The target is a response regulator from Telluribacter.

Target sequence: MSVTWLLIDDDTDDQYLFSSALHDVNPTLQCVTEISGMSALEKLYKEESFTPEVIFLDLNMRGLDGKQCLSELKKIDRLKEVPIIIYSTSNYPRDISETRELGAAGYIVKPTGFTEIVKTIYSLLEKPIRNTSYFFSDSSSSLCSPTQ

Starting binder: SERFDRIVAIMVRKILREATDEDRARYEAIAREDAMAGVLYLAYLHGGPEEAEYYADRYRRIRQ

All structures here are modeled, so read every effect on binding as a prediction, not a measurement.

## Round 1: E51 and Y54

What happens when the binder takes E51→D and Y54→L, both in helix 4?

Result: The variant is predicted to bind far worse, and the starting design remains the parent sequence. E51 lies against the target's G113 and T115, hydrogen-bonding to T115 and to the backbone of F114 and T115. Aspartate, one carbon shorter, keeps the bond to T115 but loses the backbone bonds. Y54 rests on the target's F114 and T115, which leucine only grazes. Both mutations shorten the reach toward this patch, so either could be responsible.

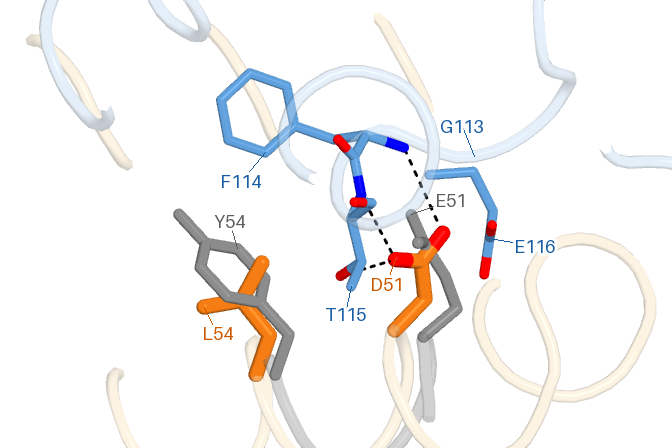
E51→D and Y54→L, with old side chains in gray, new ones in orange and the target's G113, F114, T115 and E116 in blue. Here and below, any dashes link polar atoms that lie close in one sampled model; the text counts only contacts that most of the models share.

## Round 2: R13 and E18

How does the binder fare with R13→K and E18→R in helix 1?

Result: Predicted binding is better, and both mutations enter the parent sequence. Lysine preserves the salt bridge that R13 makes with the target's D13. Position 18 has no lasting contact before or after, so the contacts do not explain the gain. Replacing a negative charge with a positive one may suit the target's acidic D11, D13 and D14.

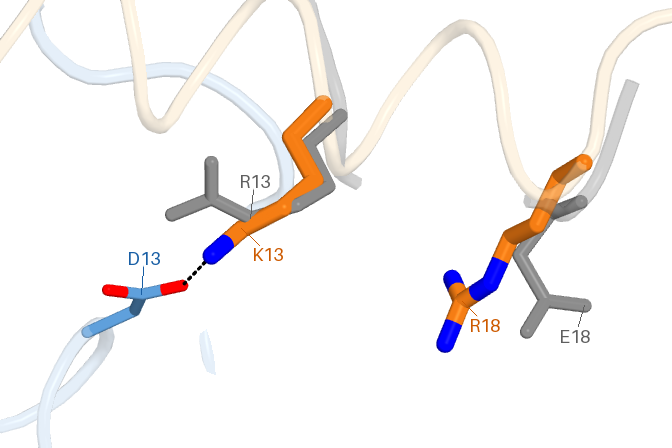
R13→K and E18→R, shown with the target's D13.

## Round 3: R3, I10 and R58

What follows from R3→N and I10→V in helix 1, together with R58→H in helix 4?

Result: This combination is expected to bind far worse and is dropped. R3 lies along the target's Y16, S20 and H23, whereas asparagine hydrogen-bonds to Y16 and S20 but misses H23. Valine keeps I10's contacts with the target's D13 and L17 but loses Y16. Histidine gives up R58's salt bridge to the target's D24. Lost packing and lost charge pairing could both contribute.

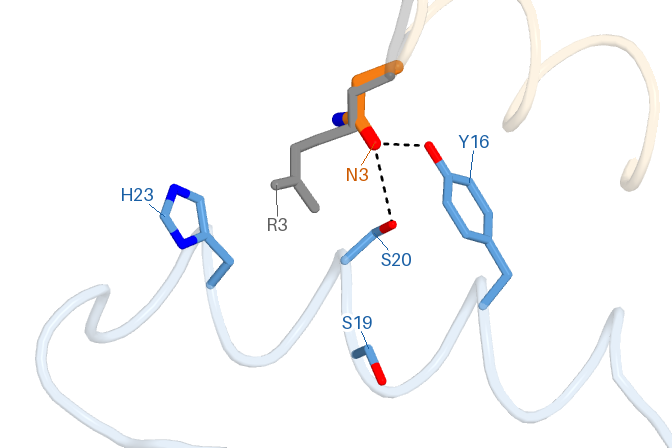
R3→N beside the target's Y16, S19, S20 and H23.

## Round 4: M11, H46 and Y59

Consider M11→I in helix 1, H46→Y in helix 3 and Y59→D in helix 4. What do they do together?

Result: The binder is predicted to bind better, and all three are carried forward. M11 touches only the target's L17, while the branched, nonpolar isoleucine also meets G113 and F114. Tyrosine gives up H46's packing and backbone hydrogen bond with the target's T112, and position 59 stays off the interface. Elsewhere, the binder's R18 settles against T112, and R3 gains a salt bridge to the target's D24 and a hydrogen bond to the S20 backbone. The broader packing of I11 is a plausible cause, though it is not tested alone.

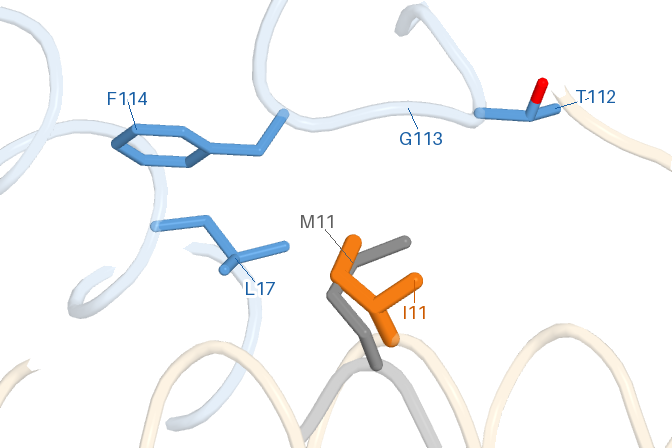
M11→I among the target's L17, T112, G113 and F114.

## Round 5: R3 and Y55

What is the effect of R3→P in helix 1 with Y55→I in helix 4?

Result: Modeled binding is worse, so the parent sequence stands. Proline loses R3's hold on the target's Y16, S20 and D24, having neither its length nor its charge. Isoleucine loses Y55's faint contact with the target's F114. The binder's I11 also slips off the target's L17 and G113, suggesting that the disturbance spreads along helix 1.

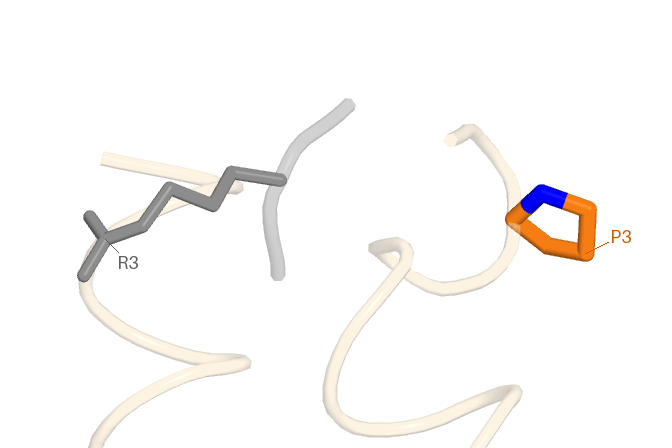
R3→P, with the old binder overlaid on the new pose and no target residue near enough to draw.

## Round 6: G47 and G48

How does the design respond to G47→D at the end of helix 3 and G48→I in the following loop?

Result: Far worse binding is predicted, and neither mutation is kept. The glycines make no lasting target contact, nor does D47, and I48 merely brushes the target's G113. Elsewhere the binder's R3, I7 and R18 lose packing on the target's Y16, S20 and T112, respectively. Glycine allows backbone angles that other residues resist, so the turn into helix 4 may be strained.

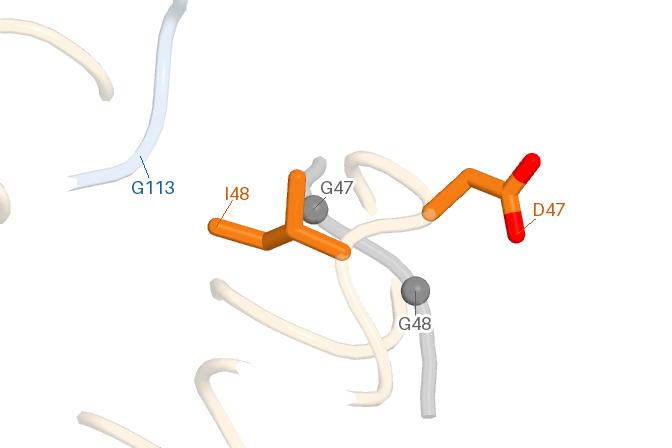
G47→D and G48→I near the target's G113, with the old binder overlaid on the new pose.

## Round 7: D5 and G47

What comes of D5→Y in helix 1 and G47→A in helix 3?

Result: The pair is predicted to bind better and joins the parent sequence. Position 5 stays clear of the target, while alanine adds light contact with the target's T112, G113 and L143. The binder's E51 gains packing on F114, although R3 and R18 lose theirs on Y16 and T112. These small shifts do not clearly explain the gain. Alanine may steady the helix, and removing D5 may make the binder more compatible with an acidic surface.

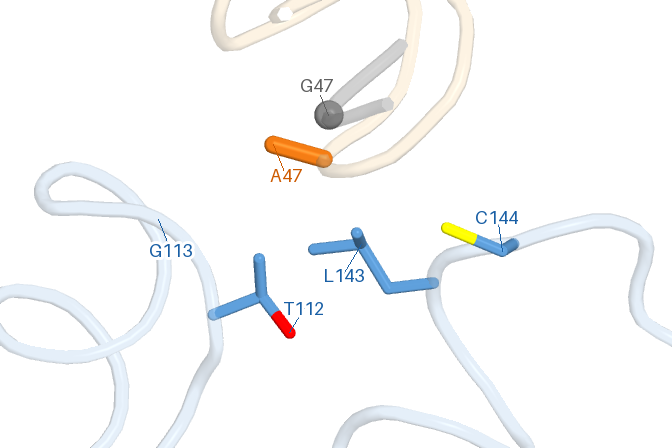
G47→A beside the target's T112, G113, L143 and C144.

## Round 8: D34 and Y44

What do D34→Q, in the loop before helix 3, and Y44→N, within that helix, do to binding?

Result: The prediction is far worse binding, and the parent sequence is unchanged. Neither position holds the target before or after, and the binder's R3 even gains packing on the target's Y16 and H23, so the contacts offer no explanation. The cost may lie in the binder's fold: an aspartate just before a helix often caps it, and a tyrosine can brace neighboring helices.

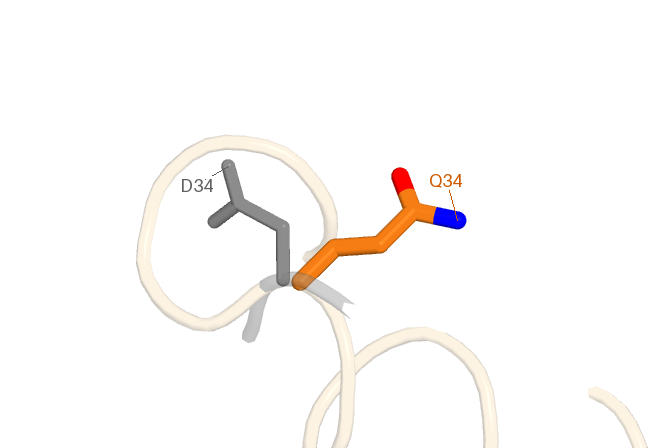
D34→Q, with no target residue near enough to draw.

## Round 9: R3 and K14

How do R3→Y and K14→H, both in helix 1, affect the design?

Result: Binding is expected to be far worse, and both are discarded. Tyrosine packs on the target's Y16 and S20, but R3's bond to the S20 backbone goes, and its salt bridge to D24 becomes a hydrogen bond. K14 forms salt bridges with the target's D11 and D14 and lies against L17. Histidine, shorter and mostly neutral, only skims D13, D14 and L17. Losing positive charge at both sites is a likely cause.

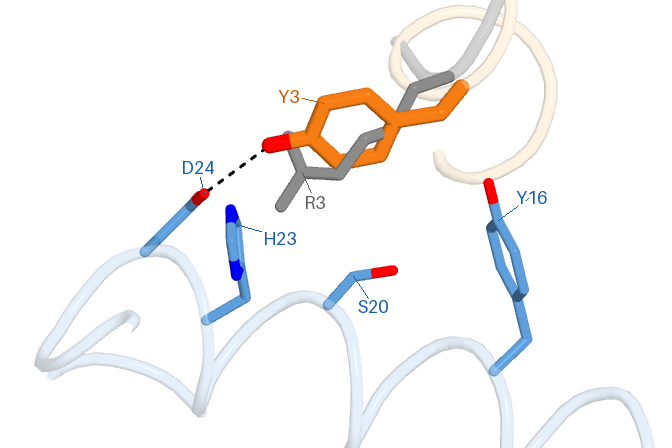
R3→Y with the target's Y16, S20, H23 and D24.

## Round 10: D34, E53 and R63

What if the loop mutation D34→Q comes with E53→R and R63→M in helix 4?

Result: The variant is modeled to bind far worse and is set aside. None of these positions keeps up a target contact, old or new. The binder's R18 loses a hydrogen bond it makes to the target's T112 in the parent sequence, which seems too little to explain the drop. D34→Q is shared with round 8, making it a suspect without proving the case.

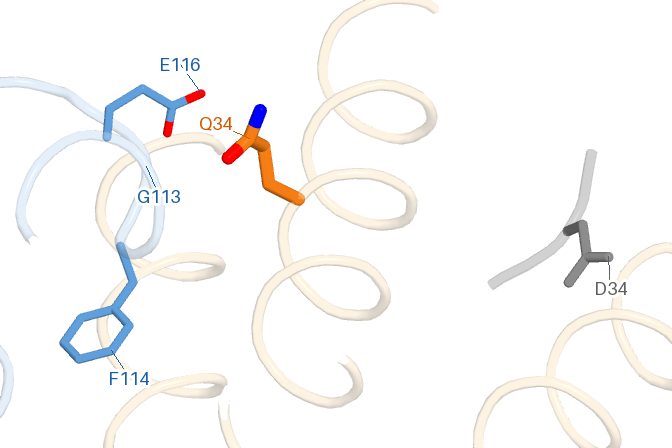
D34→Q with the target's G113, F114 and E116, the old binder overlaid on the new pose.

## Round 11: K13 and Y54

What changes with K13→R in helix 1 and Y54→F in helix 4?

Result: Predicted binding is about the same, and the parent sequence is retained. Arginine pairs with the target's D13 as lysine does. Phenylalanine covers the target's F114 and T115 as tyrosine does, suggesting that the ring matters more than its hydroxyl. The apparent tolerance at position 13 also hints that round 2 owes more to E18→R.

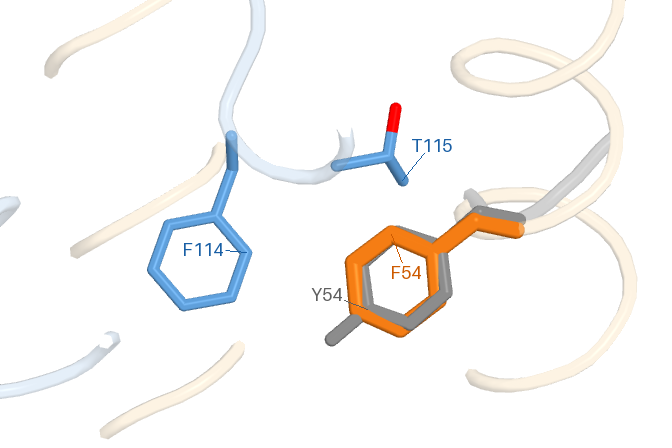
Y54→F against the target's F114 and T115.

## Round 12: R32, A35 and R63

Take R32→G in helix 2, A35→P in helix 3 and R63→M in helix 4. How does the binder do?

Result: It is expected to bind about as well as before, and the mutations are not adopted. All three positions remain off the interface. Proline is often tolerated at the start of a helix, where position 35 sits. R63→M causes no evident harm here, which points toward D34→Q or E53→R in round 10.

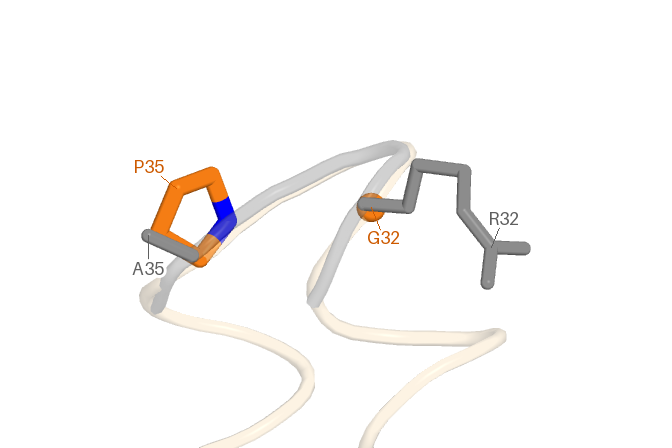
R32→G and A35→P, with no target residue near enough to draw.

## Round 13: K14 and G48

What is the outcome of K14→L in helix 1 with G48→M in the loop before helix 4?

Result: The binder is predicted to bind far worse, so the parent sequence stays. No reliable bound arrangement emerges, and new contacts cannot be read. Leucine cannot supply K14's salt bridges to the target's D11 and D14. G48 makes no target contact, but replacing it may strain the turn, as suspected in round 6.

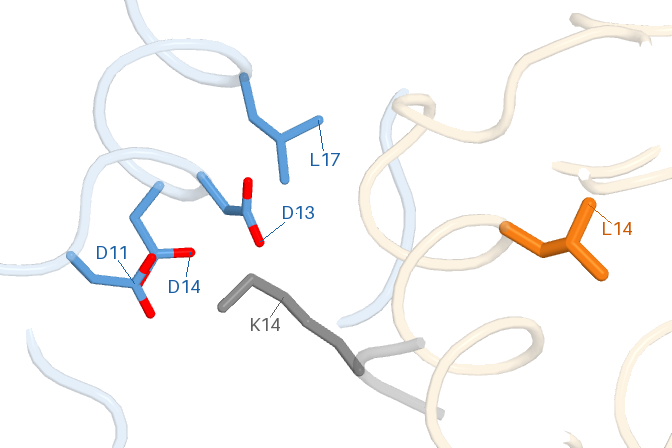
K14→L with the target's D11, D13, D14 and L17, the variant overlaid on the earlier design's pose.

## Round 14: K14 and Y46

How does K14→D in helix 1 play out alongside Y46→F in helix 3?

Result: Worse binding is predicted, and the pair is not kept. Aspartate loses K14's contacts with the target's D11, D14 and L17, and brings negative charge toward an acidic patch. Phenylalanine grazes the target's T112 just as Y46 does in the parent sequence, so the charge reversal is the likelier cause.

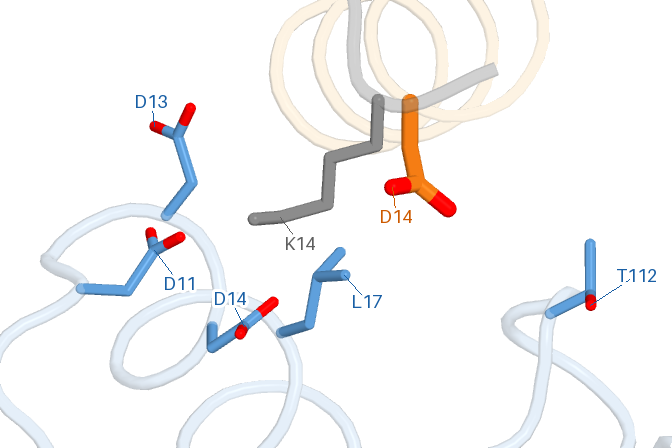
K14→D near the target's D11, D13, D14, L17 and T112.

## Round 15: E51 and Y55

What happens with E51→D and Y55→R in helix 4?

Result: Modeled binding is far worse, leaving the parent sequence in place. Aspartate loses all of E51's packing and hydrogen bonds along the target's G113, F114 and T115, and arginine loses Y55's light touch on F114. The binder's K14, R18 and Y54 also let go of the target's D11, T112 and F114, respectively. Together with round 1, this suggests that glutamate's extra length matters, although E51→D never appears alone.

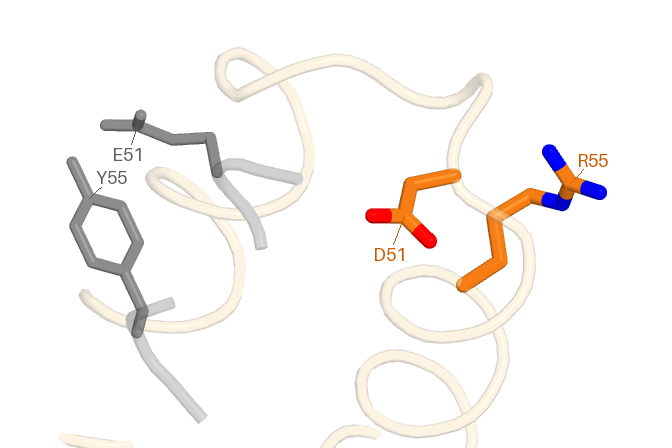
E51→D and Y55→R, with the old binder overlaid on the new pose and no target residue near enough to draw.

## Round 16: K14 and G48

What do K14→E in helix 1 and the loop mutation G48→M produce?

Result: The pair is expected to bind far worse and is dropped. As in round 13, the complex has no trustworthy pose. Glutamate would face the target's D11 and D14 with like charge where K14 forms salt bridges. Round 14 also reverses this charge, but keeps G48 and loses less, so G48→M may add damage of its own.

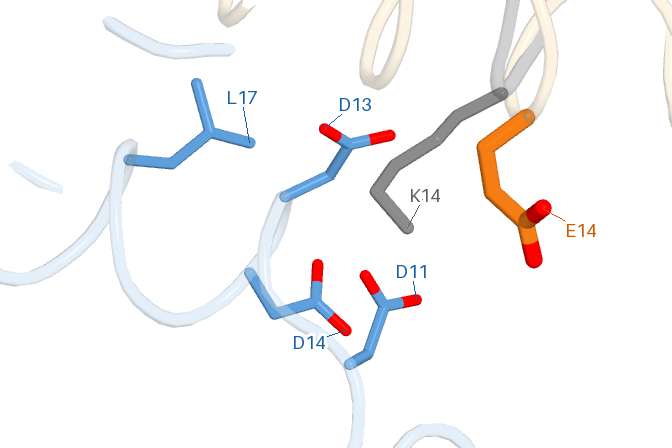
K14→E with the target's D11, D13, D14 and L17, the variant overlaid on the earlier design's pose.

## What this target wants

The best design is the one from round 7, carrying D5→Y, M11→I, R13→K, E18→R, H46→Y, G47→A and Y59→D. It is predicted to bind far better than the starting design, with a confidently modeled interface.

Final binder: SERFYRIVAIIVKKILRRATDEDRARYEAIAREDAMAGVLYLAYLYAGPEEAEYYADRDRRIRQ

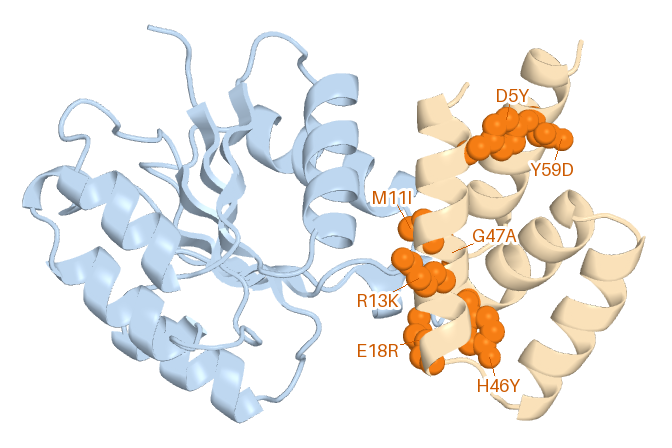
The final complex, with the target in pale blue, the binder in pale orange and side chains that differ from the start as orange spheres.

On binder helix 1, the predictions favor positive charges around a nonpolar center. R3 pairs with the target's D24, lysine or arginine at 13 with D13, and K14 with D11 and D14, while R18 hydrogen-bonds to T112. Between them, I7, I10 and I11 cover the target's L17 and nearby Y16, G113 and F114. The binder's R6 and I15 add packing on Y16 and T112.

On helix 4, they favor glutamate at 51, long enough to reach the backbone of the target's F114 and T115, and an aromatic ring at 54 over those residues. The binder's E50 pairs with the target's K119 but also sits near the like-charged E116, and no round tests it.

The predictions argue against replacing the binder's R3 or K14, shortening E51, or putting a bulky residue at G48, and they favor keeping D34 and Y44 even though neither holds the target. Because every round combines mutations, each of these single-position preferences remains an inference.